# Nanobody swaps against a DUF190 domain-containing protein

The target is a DUF190 domain-containing protein from Methylothermaceae, possibly a single domain of it.

Target sequence: MSQNHQLVRIYTLEGEAPVDDVLRFLHDEERVSGVTLIRAVAGYGDSGKLHTTALLSLSLQLPLIIEFFDTSERVAAVIPRLRERFELRHIVHWPVTVDAP

Starting nanobody, numbered sequentially along the chain: EVQLVESGGGLVQAGDSLRLSCTASGRTFGLRFYAWFRQAPGKEREFVSVIRVSRGKTDYADSVRGRFSISADSAKNTVYLQMNSLKPEDTAVYYCAVASYLDPDGRVSQGTVVHWGQGTQVTVSS

Every structure and binding effect here is a computer prediction, not a measurement.

## K57R+L102I

The first candidate, K57R+L102I, ranks lower than the starting design. In the starting binder, K57 of CDR2 forms a salt bridge with target E84, and L102 of CDR3 hydrogen-bonds through its backbone to target R85. Arginine keeps the charge, while isoleucine branches closer to the backbone and might disturb that pairing. The complex cannot be modelled reliably, so the cause stays open.

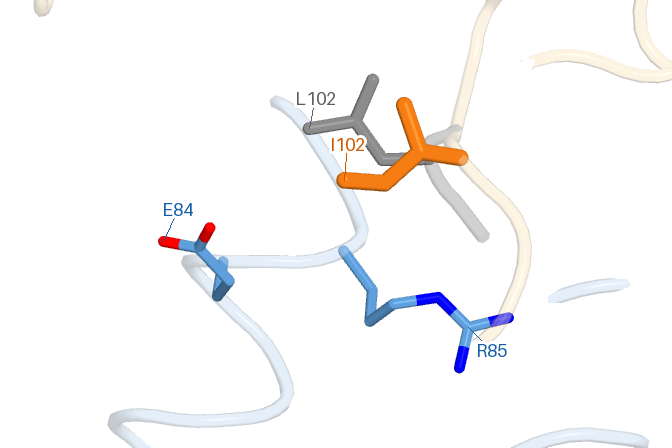
L102I near target E84 and R85, with the old side chain gray, the new one orange and target residues blue. In every panel, a dashed line is a polar contact in that particular model; the text counts only contacts that most of the models share.

## L102F+Q110K

L102F+Q110K is predicted to be deleterious relative to the start, and its binding mode is uncertain. Binder Q110, in CDR3, has no lasting target contact to lose. Phenylalanine at 102 could in principle keep the backbone bonds to target R85, but its ring may fit poorly there.

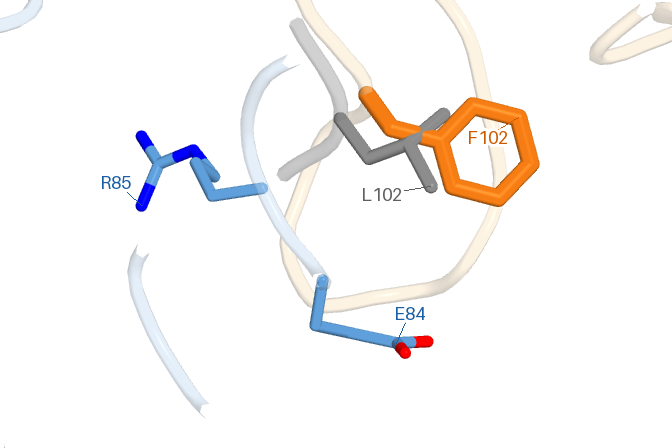
L102F beside target E84 and R85.

## L31D+R52Y+R55Q

With L31D+R52Y+R55Q, the candidate ranks below the start and has no dependable placement. Binder R52 in CDR2 normally hydrogen-bonds to the backbone of target R83, E84 and F86 and pairs with E87, while binder R55 pairs with E84. Both positive charges disappear, and aspartate replaces a CDR1 leucine lying against target E16 and E87. All three swaps plausibly suit this acidic surface poorly.

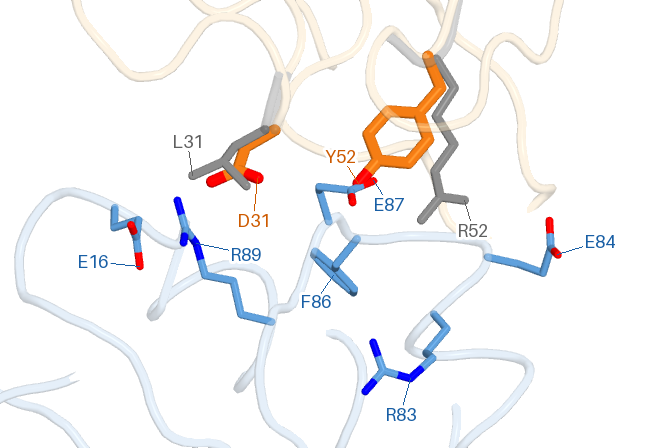
R52Y and L31D laid onto the earlier pose, near target E16, R83, E84, F86 and E87.

## G30F+F33L+R52G+P104A

G30F+F33L+R52G+P104A also ranks lower, with no trustworthy model of the complex. Glycine cannot supply R52's hydrogen bonds or charge. The binder also shrinks F33, which rests on target F86 and E87, and P104, which rests on target R85, while adding a ring at G30, which only grazed target E87. Any of these could matter.

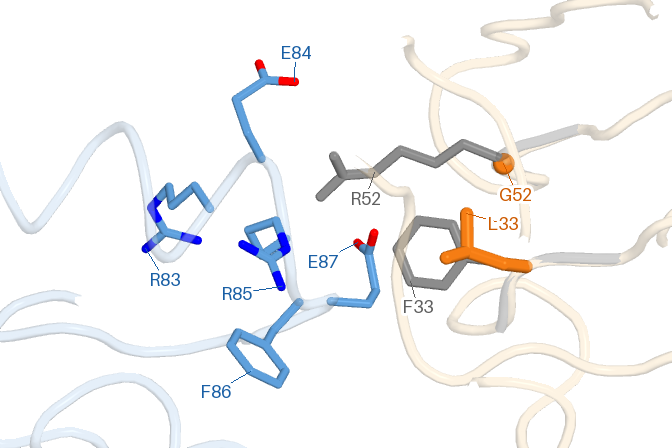
R52G and F33L laid onto the earlier pose, beside target R83 through E87.

## F33S+K57I+D103Y

The predicted effect of F33S+K57I+D103Y is deleterious, and the binder's position is unresolved. Serine removes the CDR1 ring that covered target F86 and E87, and isoleucine cannot form a salt bridge with target E84. Binder D103 only brushed target R85, so whether tyrosine has room there is unclear.

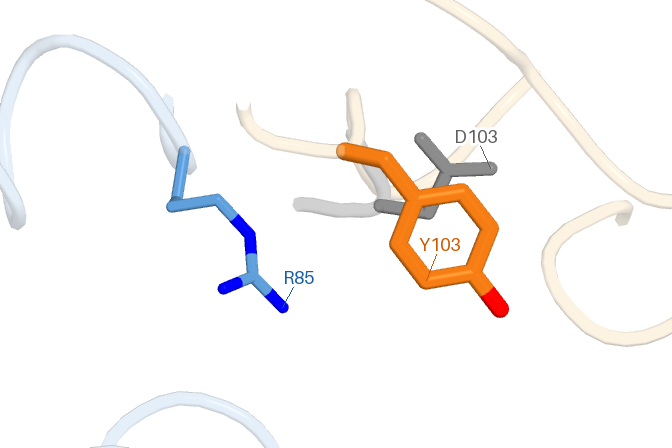
D103Y laid onto the earlier pose, near target R85.

## S100K+Y101F

S100K+Y101F is predicted to be beneficial and replaces the start as the best design so far. Binder S100 in CDR3 touched target P18. The longer lysine keeps that contact and reaches D21 on a target helix, forming a salt bridge. Binder F101 lies against target D21 and F86 just as tyrosine did. The new charge pair is the likelier source of the gain, though neither swap is tested alone.

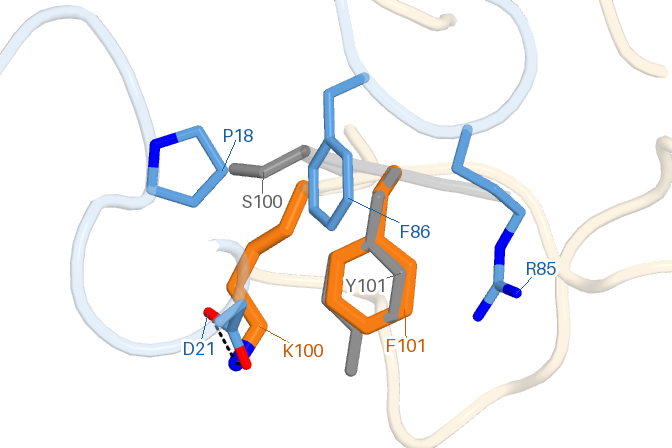
S100K and Y101F with target P18, D21, R85 and F86.

## L31A+L102N+D103S+P104L

L31A+L102N+D103S+P104L ranks far below the best design so far, and no reliable complex emerges. Three swaps rewrite the CDR3 stretch along target R85, and alanine shortens binder L31, which touched target E87. Losing proline's rigidity and leucine's nonpolar bulk may unsettle the loop that presents the backbone of residue 102.

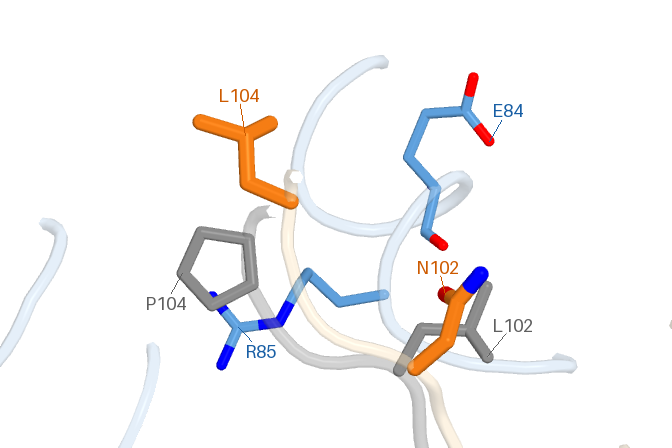
P104L and L102N laid onto the earlier pose, near target E84 and R85.

## R32S+V114S

The R32S+V114S candidate ranks lower than the best design so far. Neither original residue holds a steady target contact, and the new S32 in CDR1 only skims target E87. Elsewhere, binder K100 gives up target D21, salt bridge included, for a hydrogen bond to the target G15 backbone, while binder F101 gains contact with target P18. That may be a poor exchange.

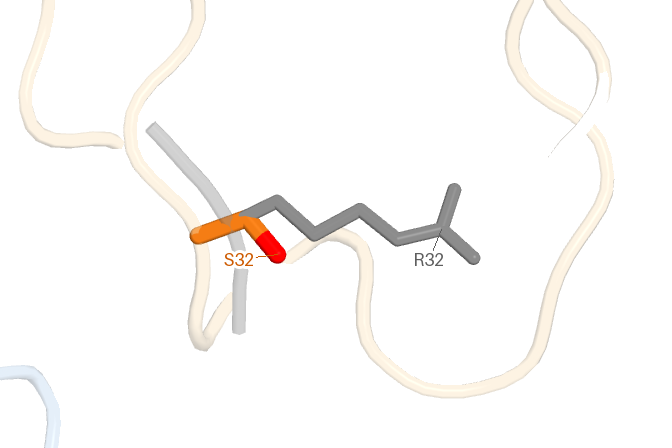
R32S, with no target residue close enough to be drawn.

## R32S+S54K+T112S

For R32S+S54K+T112S, the prediction is deleterious. Binder S32 settles against target E87, but in CDR2 the hydrogen bond from S54 to E87 gives way to a glancing lysine contact, and binder L31 leaves E87. Binder F29 picks up target E16 and R89, and position 112 stays off the interface. The lost E87 contacts may outweigh the gains.

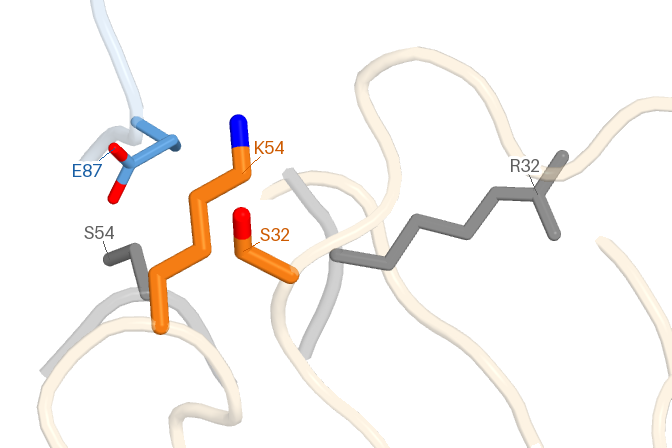
S54K and R32S around target E87.

## R32S+V108A+V113I

R32S+V108A+V113I ranks higher and becomes the best design so far. Binder S32 now both touches and hydrogen-bonds to target E87, although L31 loses its contact there. The two CDR3 swaps make no steady target contact. A small hydroxyl suits a carboxylate, but R32S also appears in two lower-ranked candidates, so any benefit seems to depend on its companions.

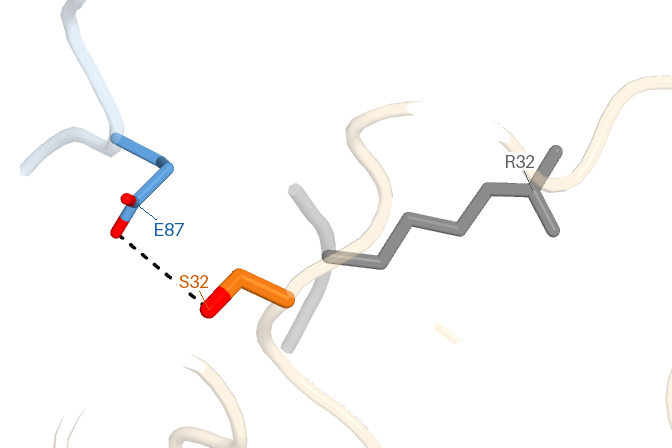
R32S next to target E87.

## S32G+K57R+F101Y+L102F

S32G+K57R+F101Y+L102F is predicted to be strongly deleterious, leaving the binding mode undetermined. Glycine removes the hydroxyl that bonded to target E87. The other swaps enlarge binder residues facing target E84 (K57), D21 and F86 (F101), and R85 (L102). Tyrosine at 101 was compatible with the starting pose, so it is an unlikely sole cause.

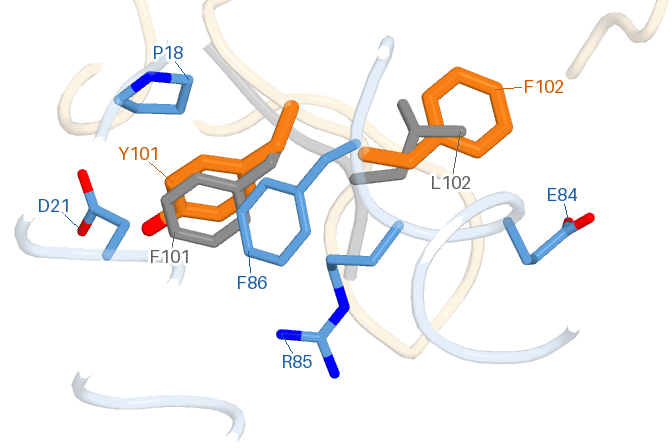
F101Y and L102F with target P18, D21, E84, R85 and F86.

## R55K+L102E

R55K+L102E ranks far lower, again without a credible docked structure. Lysine preserves the charge that binder R55 offered target E84. Glutamate at 102 might pair with target R85, but it also brings negative charge near E84. Every replacement of L102 so far accompanies an uncertain complex, hinting that its side chain matters even though its hydrogen bonds use the backbone.

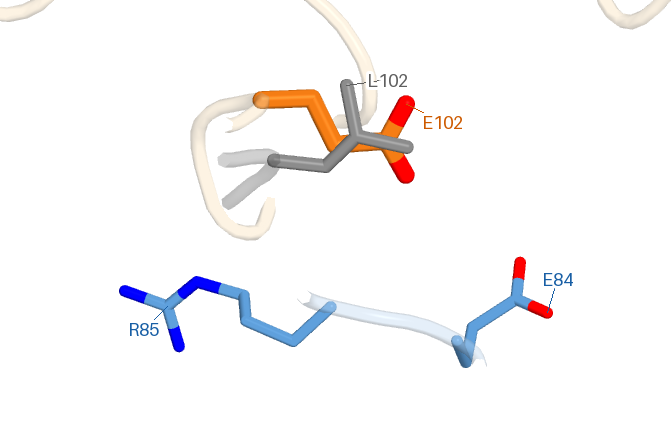
L102E near target E84 and R85.

## R27L+S54K+T112S

R27L+S54K+T112S falls far below the best design so far in the ranking. Binder K54 lies against target E87 without serine's hydrogen bond, and binder S32 loses E87 entirely, while L31 gains contact with target R89. Leucine at 27 in CDR1 drops a faint contact with target Q61, and S112 stays clear of the target. The weakened hold on E87 is a plausible explanation.

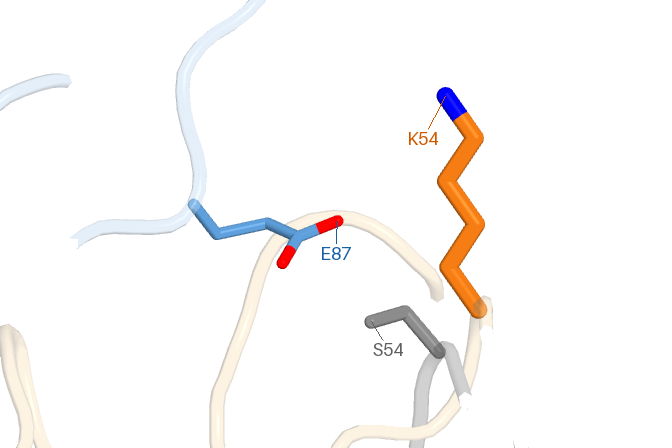
S54K against target E87.

## R27L+L31V+S54K+Q110L

R27L+L31V+S54K+Q110L ranks higher, and all four swaps carry into the best design so far. Binder K54 again trades a hydrogen bond for plain contact with target E87. This time S32 stays against E87, losing only its hydrogen bond, and binder F29 gains contact with target G15 and E16. L27, V31 and L110 make no steady target contact. Since R27L and S54K are shared with the previous candidate, the difference lies with adding L31V and Q110L or omitting T112S, perhaps through how CDR1 sits.

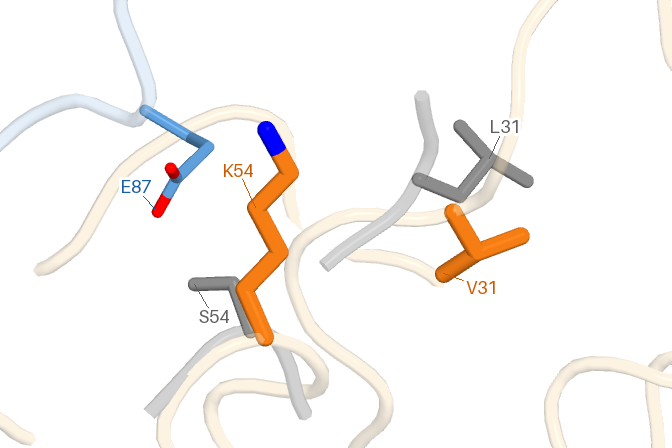
S54K and L31V near target E87.

## T112S+V114S

T112S+V114S is predicted to be beneficial, giving a new best design so far. Neither CDR3 position has a steady target contact before or after, so the contacts do not explain the gain. Each swap appeared earlier in lower-ranked company, which shows how little a mixed candidate reveals about its individual parts.

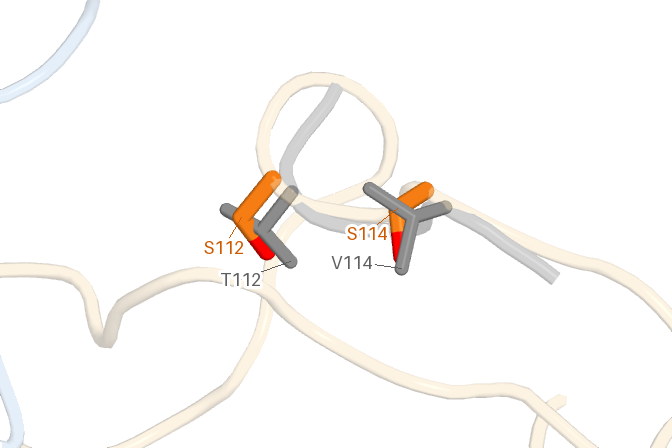
T112S and V114S, with no target residue close enough to be drawn.

## T28G+F29Y+R52I+K100N

A strongly deleterious effect is predicted for T28G+F29Y+R52I+K100N, whose placement is unreliable. In the best design so far, binder T28 touches target Q61, and F29 nestles among target L13, G15, E16 and Q61. The swaps strip the first side chain and add a hydroxyl to the second. They also remove R52's backbone-binding group and the charges paired with target E87 and D21, probably weakening several anchors together.

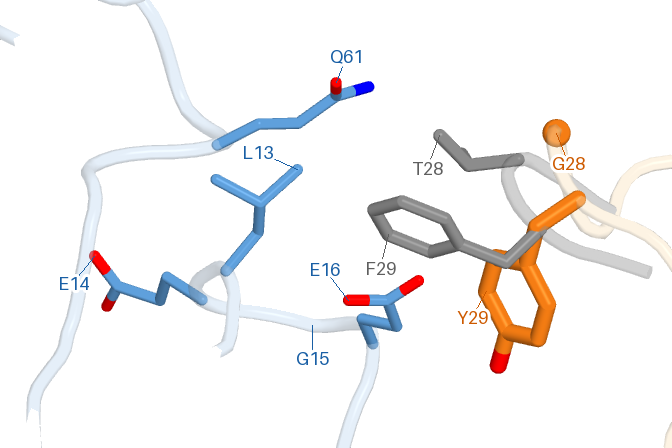
F29Y and T28G laid onto the earlier pose, near target L13, G15, E16 and Q61.

## F29H+R52K+K100R+F101Y

F29H+R52K+K100R+F101Y ranks far lower. Binder H29, smaller and more polar than phenylalanine, retains only target E16. K52 pairs with target E84, as does binder K57, but R52's backbone hydrogen bonds and E87 salt bridge are gone, suggesting that charge alone cannot replace arginine's branched donor group. Binder R100 keeps the salt bridge to target D21, and Y101 keeps its neighbours, so positions 29 and 52 are the likelier causes.

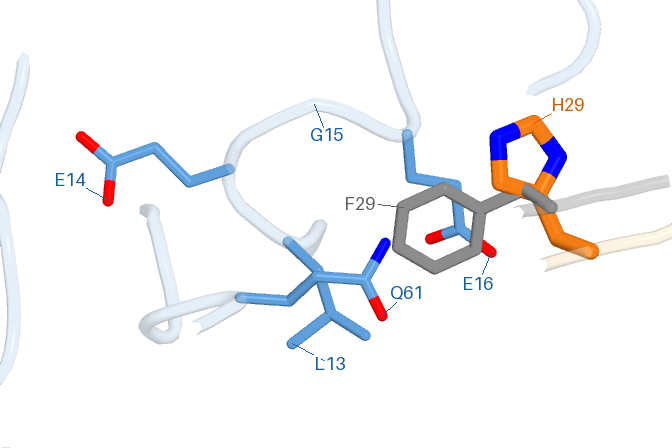
F29H with target L13, G15, E16 and Q61.

## T28A+F29L+P104L

T28A+F29L+P104L is predicted to be strongly deleterious. Binder A28 loses target Q61, and L29 reaches only target E16, so being nonpolar seems insufficient without the broad ring. Binder L104 merely grazes target R85 and E29, where proline sat against R85. New contacts from binder K57 to target E84 and from F101 to target R85 apparently do not compensate.

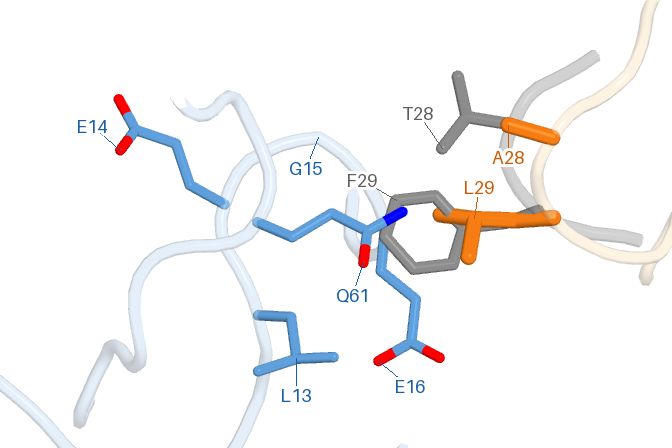
F29L and T28A with target L13, G15, E16 and Q61.

## The final design and what the predictions favor

The best design overall carries R27L+L31V+R32S+S54K+S100K+Y101F+V108A+Q110L+T112S+V113I+V114S. It ranks far higher than the start, and its interface is predicted with confidence.

Final sequence: EVQLVESGGGLVQAGDSLRLSCTASGLTFGVSFYAWFRQAPGKEREFVSVIRVKRGKTDYADSVRGRFSISADSAKNTVYLQMNSLKPEDTAVYYCAVAKFLDPDGRASLGSISHWGQGTQVTVSS

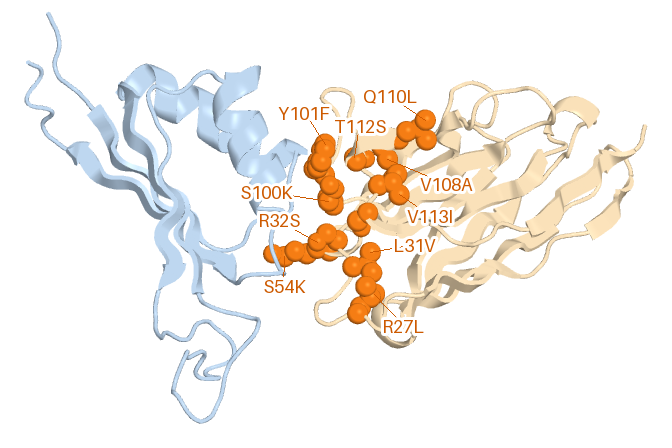
The final complex, with the target pale blue, the binder pale orange and side chains that differ from the start as orange spheres.

The predictions favor a binder that grips target R83 through E87, where a helix runs into a loop. Arginine at binder 52 bonds to that backbone and pairs with E87. F33 covers target F86 and E87, with S32 and K54 also against E87. Along target R85, the favored residues are leucine at 102, with its backbone hydrogen bonds, and proline at 104. The starting salt bridges from binder R55 and K57 to target E84 are absent from the final model, so they appear less essential.

Nearby, target D21 suits a long positive side chain at binder 100, with an aromatic ring at 101 against D21 and F86. The target patch of L13, G15, E16 and Q61 suits phenylalanine at binder 29, with T28 beside it on Q61.

The predictions argue against replacing R52, even with lysine, changing F29, F33, L102 or P104, or adding acidic residues opposite the target's glutamates. These cautions all come from combined swaps, and positions away from the interface also shift the ranking, so each swap is best judged in the design that carries it.